Interviewer: The target is an HTH araC/xylS-type domain-containing protein from the Bacteroidota/Chlorobiota group: MIALTGVSASRFVRNYRLEHAHQLLQNKVGTVSEIAYRVGYSSPAYFTKCFTEDYGISPSQVKKEV

The starting antibody Fv is: VH: QVQLQESGPGLVKPSETLSLTCTVSGGTLLAKKIELGWIRQPPGKGLEWIGSISHSRSTYYNPSLKSRVTISVDTSKNQFSLKMNSMTAADTAVYYCARLYLQVSPSSPGRRGSFVVYWGQGTLVTVSS VL: QSALTQPPSVSGAPGQRVAISCTGSSALIGDGNSVHWYQQLPRTAPKLLIYGNSNRKSGVPDRFSGSQSGTSASLVITGLQPEDEADYFCQSTDSSTGDVVFGTGTKVTVL

In silico complex, binder last:
Amino acid sequence: MIALTGVSASRFVRNYRLEHAHQLLQNKVGTVSEIAYRVGYSSPAYFTKCFTEDYGISPSQVKKEV
Amino acid sequence: QVQLQESGPGLVKPSETLSLTCTVSGGTLLAKKIELGWIRQPPGKGLEWIGSISHSRSTYYNPSLKSRVTISVDTSKNQFSLKMNSMTAADTAVYYCARLYLQVSPSSPGRRGSFVVYWGQGTLVTVSS
Amino acid sequence: QSALTQPPSVSGAPGQRVAISCTGSSALIGDGNSVHWYQQLPRTAPKLLIYGNSNRKSGVPDRFSGSQSGTSASLVITGLQPEDEADYFCQSTDSSTGDVVFGTGTKVTVL
Repeated sequence: MIALTGVSASRFVRNYRLEHAHQLLQNKVGTVSEIAYRVGYSSPAYFTKCFTEDYGISPSQVKKEV
Repeated sequence: QVQLQESGPGLVKPSETLSLTCTVSGGTLLAKKIELGWIRQPPGKGLEWIGSISHSRSTYYNPSLKSRVTISVDTSKNQFSLKMNSMTAADTAVYYCARLYLQVSPSSPGRRGSFVVYWGQGTLVTVSS
Repeated sequence: QSALTQPPSVSGAPGQRVAISCTGSSALIGDGNSVHWYQQLPRTAPKLLIYGNSNRKSGVPDRFSGSQSGTSASLVITGLQPEDEADYFCQSTDSSTGDVVFGTGTKVTVL
């Protein structure tokens, strides 16, 4: 699957989950922890780390700004 | 929390270049799905988007201004800037820097749903001979 | 070239309901793009009220509501208050060019 998009399968899944999480955060659909679980993370702390690494802004800060 | 502050000269002579800087505090400068932009408002008139720059530094400019506008980012100073060449009296306006969100939705993909979440206080630029 | 048209002014007494229309071409409203609304108090910068057609920004009272149908959008203020006297602008993004386009602006006067 790496040759399809230039990204690994695990990276593709990560991108998909975080894009969905961003939509939920922007639309104020639940707490950060609830959103983390909803998009497939078992650890809200790990979700926050991954989201912040990829987006450059924390999930809680996104909710606060909108 | 996040604050944007414009700085630069309030008076520009005709044909000269306007150079404005926006300092961002209380938040990160570059973030995915966030753009940094400039919007102006002539006294007593409406709002006109000048241009925006993405976290990957892609630039988008108002077609009517594109030939004379450059927007750039300085991450070391947490700032972004506007240069506008060949100023005329018609360019007299309050200039706002802006933080825009790109709305994340299949029905409004990319820039279709972009909105200004934070505005700077604005700085009046007068073009006078 | 592209324009979002708003009435120049609307007025109402305290407690009344006012509505501000925003109309445009199909490239500006109704092609999967969202309409956003800003309030500009006298001598101040605009601030976001409504994004994504109907979402209120944090801290905006629920007497402000937004909607979109066809090539029109509307901002409604119920229970009009003296502090609502301001200019209001709609905004969208042209679906064909990606250009950010603001409406012509509406002055709300509280009688």

Every structure and binding outcome here is computed, with nothing measured.

Numbering each chain sequentially, how does heavy K to Y at position 33 fare with heavy R to G at position 57?

Designer: Heavy K33 forms a salt bridge with target E19 and rests against H22 and Y55; heavy R57 has no stable contact. The mutant comes out behind in the prediction. Tyrosine keeps the packing but only hydrogen-bonds to E19, so the lost charge pairing may matter.

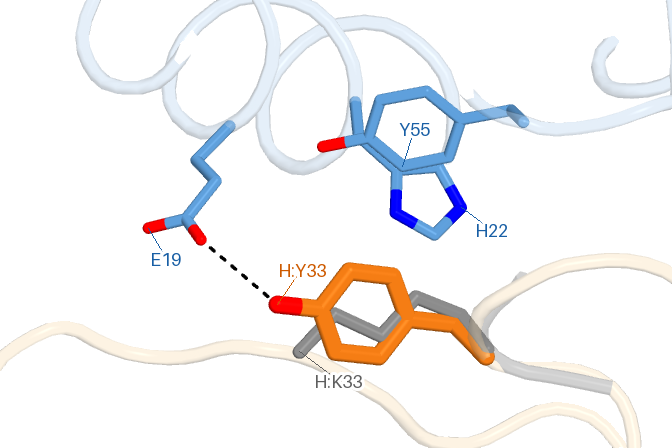
Heavy K to Y at position 33, old side chain gray and new orange, with target E19, H22 and Y55 in blue. In every panel, a dashed line is a polar contact in that particular model; the text counts only contacts that most of the models share.

Interviewer: What about heavy K to G at position 32 and Q to N at position 103?

Designer: Heavy K32 lies against target Y55, their backbones hydrogen-bonded, while heavy Q103 grazes target Q26 and N27. Predicted affinity falls sharply, and no reliable pose emerges. Glycine may loosen the loop, though either replacement could be responsible.

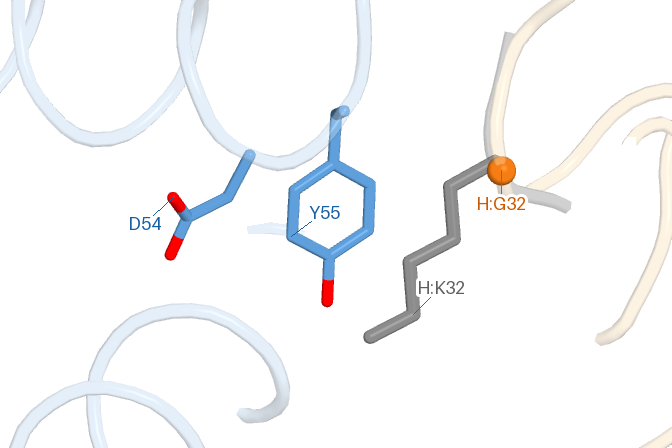
Heavy K to G at position 32, overlaid on the earlier pose beside target D54 and Y55.

Interviewer: And heavy A to F at position 31 with light Y to F at position 51?

Designer: Heavy A31 touches target I57; light Y51 touches target V66 and hydrogen-bonds to the Q26 backbone. The pair is predicted to be strongly deleterious. Heavy F31 additionally reaches target G56 and E65, but light F51 lacks the bonding hydroxyl, and heavy T28 and Y101 lose bonds to G56 and E65. These losses probably outweigh new bonds elsewhere.

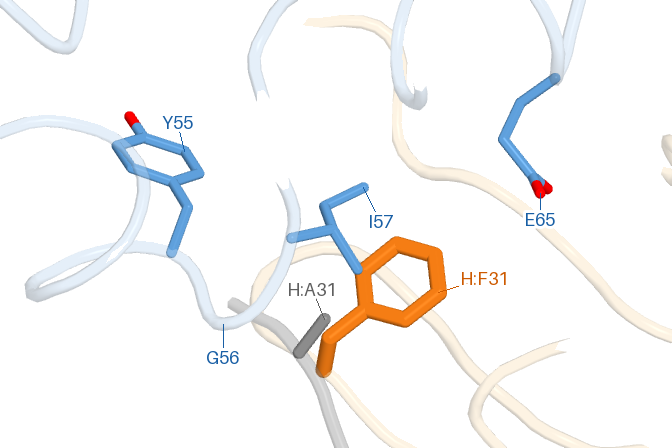
Heavy A to F at position 31, near target G56, I57 and E65.

Interviewer: How about heavy Q to F at position 103 with light Y to W at position 51?

Designer: The glutamine only skims the target, whereas the tyrosine holds target Q26 and V66. This comes out far behind in the prediction, without a dependable pose. Tryptophan may fit poorly, but its effect is not isolated.

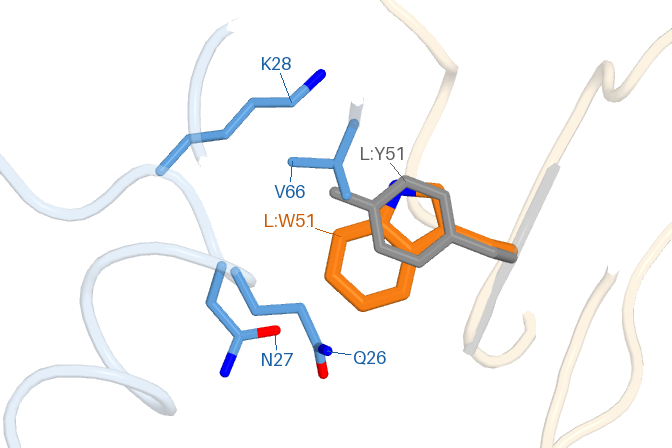
Light Y to W at position 51, overlaid on the earlier pose beside target Q26 and V66.

Interviewer: And light Y to V at position 51 alone?

Designer: That removes the same tyrosine from target Q26 and V66. Predicted affinity falls steeply, and the binder's placement becomes uncertain. Valine likely lacks both the reach and the hydroxyl this site needs.

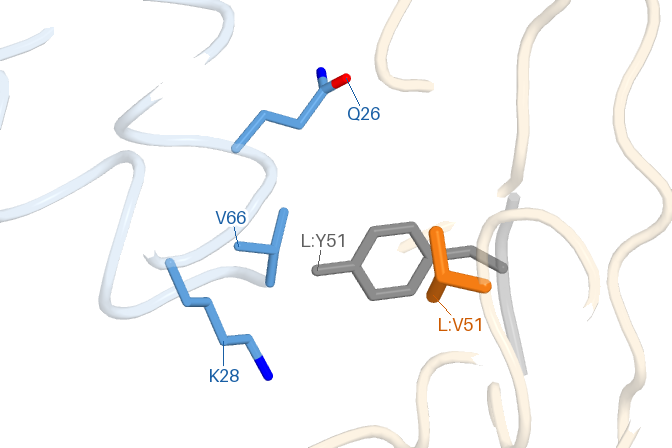
Light Y to V at position 51, overlaid on the earlier pose beside target Q26 and V66.

Interviewer: What does heavy S to R at position 105 do?

Designer: The serine has no lasting target contact. Predicted affinity rises, making this the current lead. Arginine finds no steady partner either, and heavy K33 loses its salt bridge, so the contacts do not explain the gain.

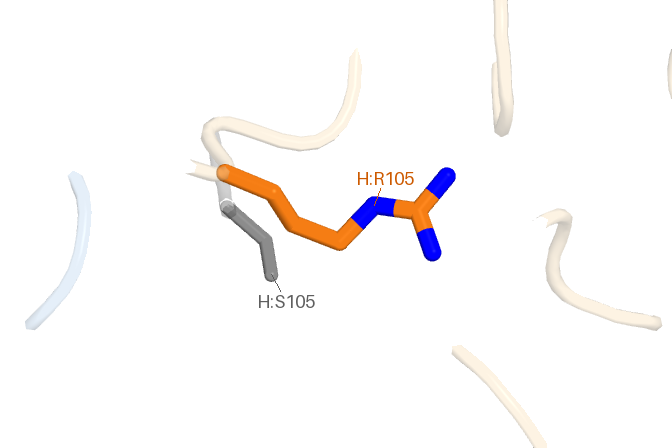
Heavy S to R at position 105, with no target residue close enough to draw.

Interviewer: From there, heavy Q to G at position 103 and V to I at position 104?

Designer: Heavy Q103 brushes target Q26; heavy V104 nestles against target H22, Q23 and Q26. The prediction puts this behind the current lead. Isoleucine retains a backbone bond to Q26 but stops packing there, suggesting a poorer fit; glycine's flexibility could also contribute.

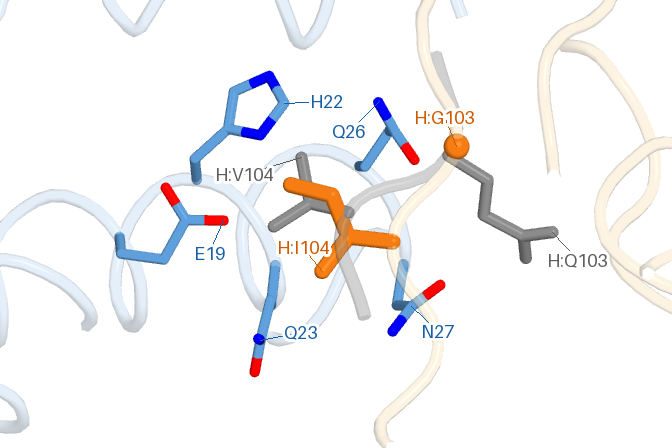
Heavy V to I at position 104 and Q to G at position 103, near target H22, Q23 and Q26.

Interviewer: And heavy R to S at position 99 with V to G at position 104?

Designer: Heavy R99 makes a salt bridge with target E65, and heavy V104 covers the target helix around H22. Predicted affinity falls a long way. The pose changes and both side-chain interactions vanish, plausibly removing two anchors.

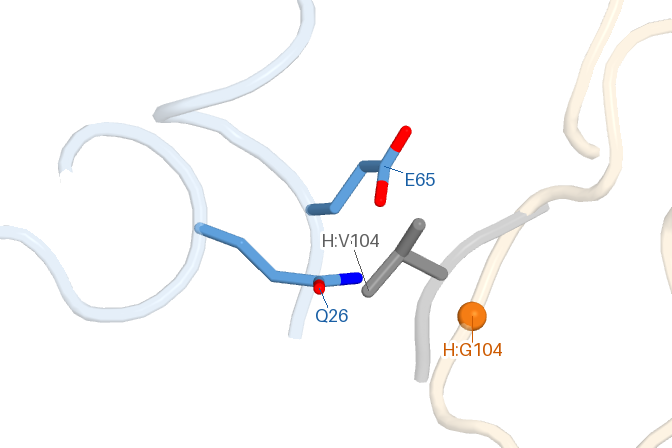
Heavy V to G at position 104, with the old binder overlaid on the new pose, near target Q26 and E65.

Interviewer: What about heavy T to P at position 28 and P to L at position 106?

Designer: Heavy T28 hardly reaches target G56 and I57, and heavy P106 just grazes target Q23. The mutant comes out ahead in the prediction and becomes the current lead. Heavy P28 settles against I57 and heavy L106 against target E19 and H20. The heavy G26 backbone bonds to target Q61, and heavy K33 regains its salt bridge. Added nonpolar packing probably helps, at either site or both.

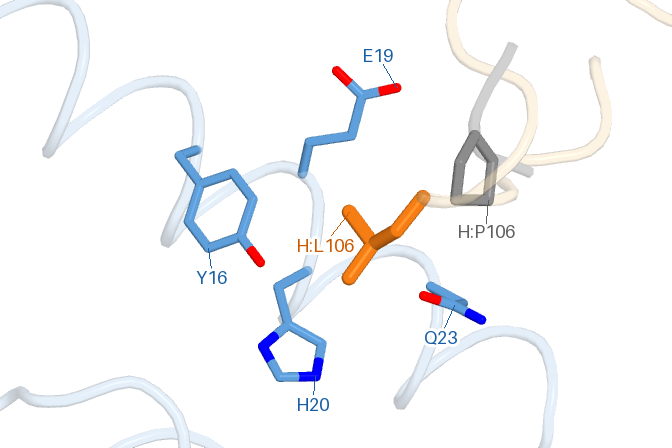
Heavy P to L at position 106, near target Y16, E19, H20 and Q23.

Interviewer: Now heavy K to Y at position 33 with light K to R at position 57?

Designer: Heavy K33 pairs with target E19; light K57 bonds to the backbone of target E65. This is predicted to be deleterious. Light R57 adds contact with target V66, but tyrosine again trades the salt bridge for a hydrogen bond, and heavy V104 releases target Q26. A new bridge from heavy R112 to E19 apparently cannot compensate.

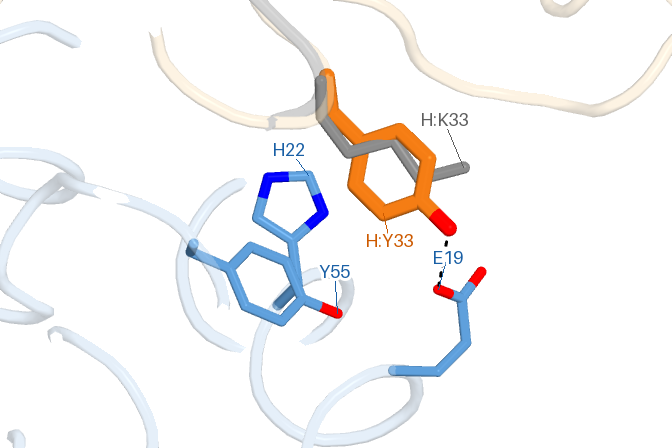
Heavy K to Y at position 33, near target E19, H22 and Y55.

Interviewer: And light K to R at position 57 with heavy G to N at position 113?

Designer: The lysine bonds to target E65, while the glycine has no regular partner. Predicted affinity rises, and both replacements enter the current lead. Light R57 keeps the bond and adds target V66; heavy Y101 gains target H22, and the heavy L106 backbone bonds to target Q23. Heavy N113 makes no steady contact but might shape the loop, so neither earns sole credit.

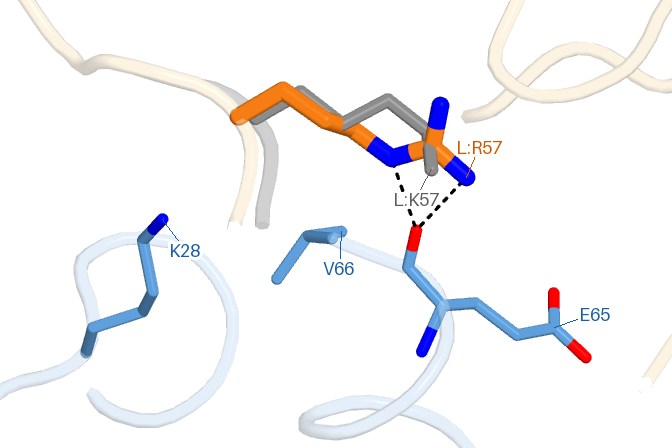
Light K to R at position 57, near target K28, E65 and V66.

Interviewer: What about heavy A to D at position 31 and L to A at position 102?

Designer: Heavy A31 meets target I57, and the heavy L102 backbone bonds to target Q26. The prediction leaves this far behind, with no trustworthy pose. A charge beside nonpolar I57 may be costly, or the leucine may support its loop.

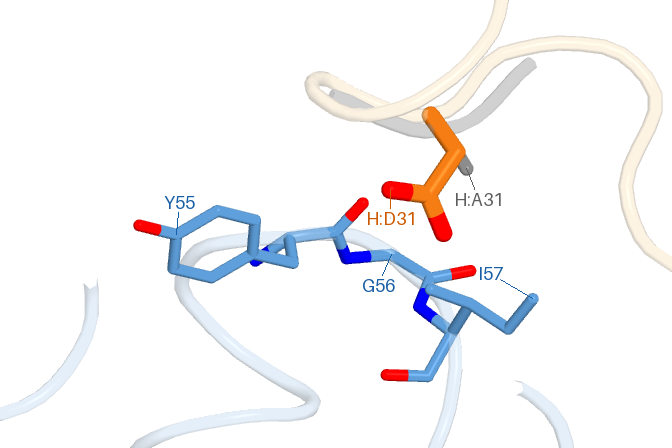
Heavy A to D at position 31, overlaid on the earlier pose beside target Y55, G56 and I57.

Interviewer: And heavy L to I at position 102 with L to S at position 106?

Designer: Heavy L102 bonds to target Q26; heavy L106 now covers target Y16, E19 and H20 and bonds to Q23. Predicted affinity falls. Isoleucine preserves its backbone bond while serine loses hold of the helix, the likelier cause.

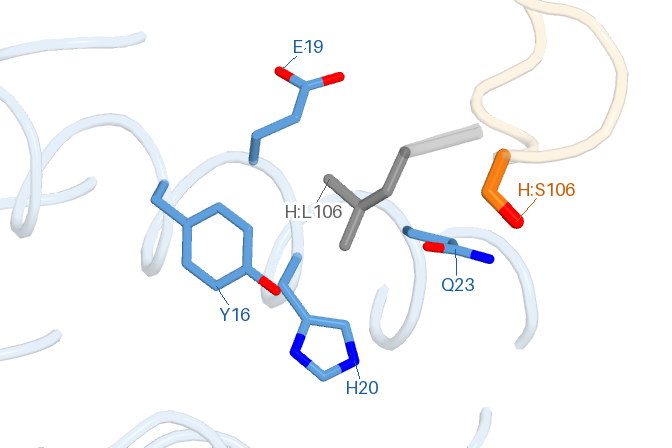
Heavy L to S at position 106, near target Y16, E19, H20 and Q23.

Interviewer: How does heavy R to G at position 99 do with light Y to F at position 51?

Designer: The arginine pairs with target E65, and the tyrosine engages target Q26 and V66. This is predicted to be severely deleterious, and no convincing pose forms. Losing both the charge and the hydroxyl could explain it.

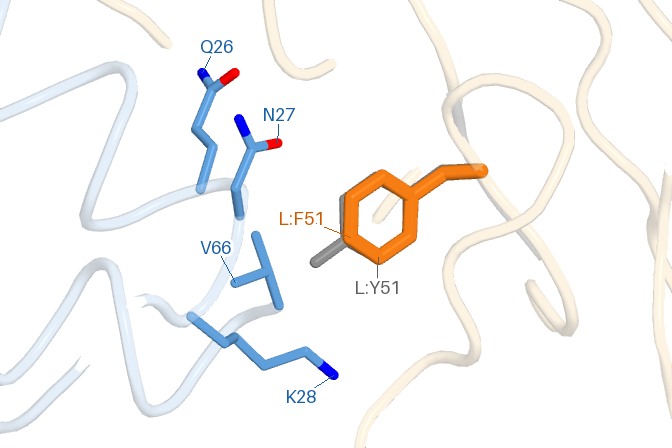
Light Y to F at position 51, overlaid on the earlier pose beside target Q26 and V66.

Interviewer: And heavy R to K at position 105 with L to D at position 106?

Designer: Heavy R105 skims target Q23, while heavy L106 lies along that same helix. The mutant comes out behind in the prediction. Neither new residue keeps a contact, and target E19 may repel the aspartate.

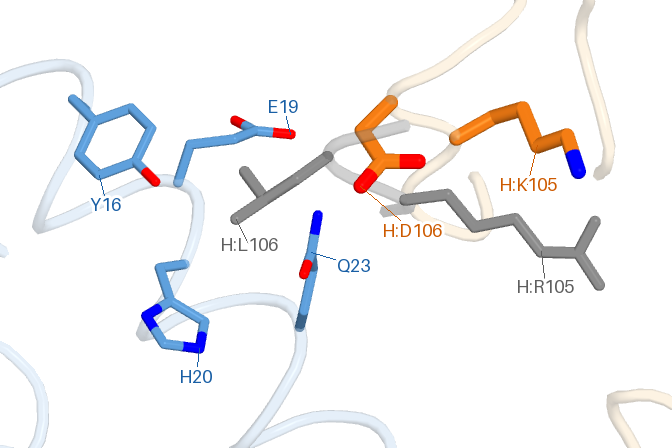
Heavy L to D at position 106 and R to K at position 105, near target E19, H20 and Q23.

Interviewer: What about heavy P to S at position 28 and L to P at position 106?

Designer: Heavy P28 rests on target I57, and heavy L106 on target Y16, E19 and H20. Predicted affinity falls sharply. Serine bonds to the target G56 backbone, proline touches only target Q23, and heavy G26 loses its bond to target Q61. Reduced packing at both sites is a likely reason.

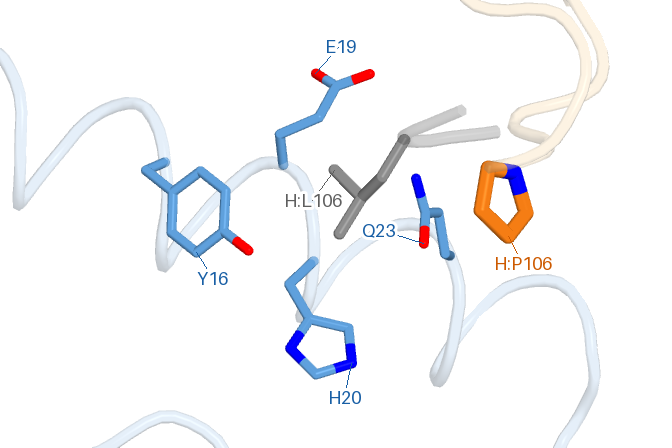
Heavy L to P at position 106, near target Y16, E19, H20 and Q23.

Interviewer: Which design is best overall?

Designer: The one carrying heavy P28, R105, L106 and N113 with light R57, which comes out far ahead of the start in the prediction: VH: QVQLQESGPGLVKPSETLSLTCTVSGGPLLAKKIELGWIRQPPGKGLEWIGSISHSRSTYYNPSLKSRVTISVDTSKNQFSLKMNSMTAADTAVYYCARLYLQVRLSSPGRRNSFVVYWGQGTLVTVSS VL: QSALTQPPSVSGAPGQRVAISCTGSSALIGDGNSVHWYQQLPRTAPKLLIYGNSNRRSGVPDRFSGSQSGTSASLVITGLQPEDEADYFCQSTDSSTGDVVFGTGTKVTVL

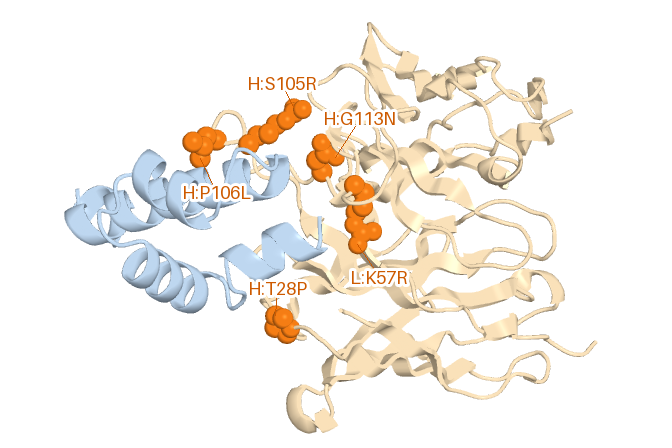
The final complex, target pale blue and binder pale orange, with changed side chains as orange spheres.

Interviewer: So what does this target want from a binder?

Designer: The predictions favor positive charges at heavy 33 and 99, facing target E19 and E65, and tyrosine at light 51, spanning target Q26 and V66. They favor compact nonpolar residues at heavy 28 and 31 beside target I57, with heavy V104 and L106 along the target helix from Y16 to Q26. Arginine is favored at heavy 105, for unclear reasons, and possibly at light 57.

They disfavor replacing light Y51, putting glycine at heavy 32, 99 or 104, and placing short polar residues or proline at heavy 106. Most of this rests on paired replacements; only light 51 and heavy 105 are changed alone.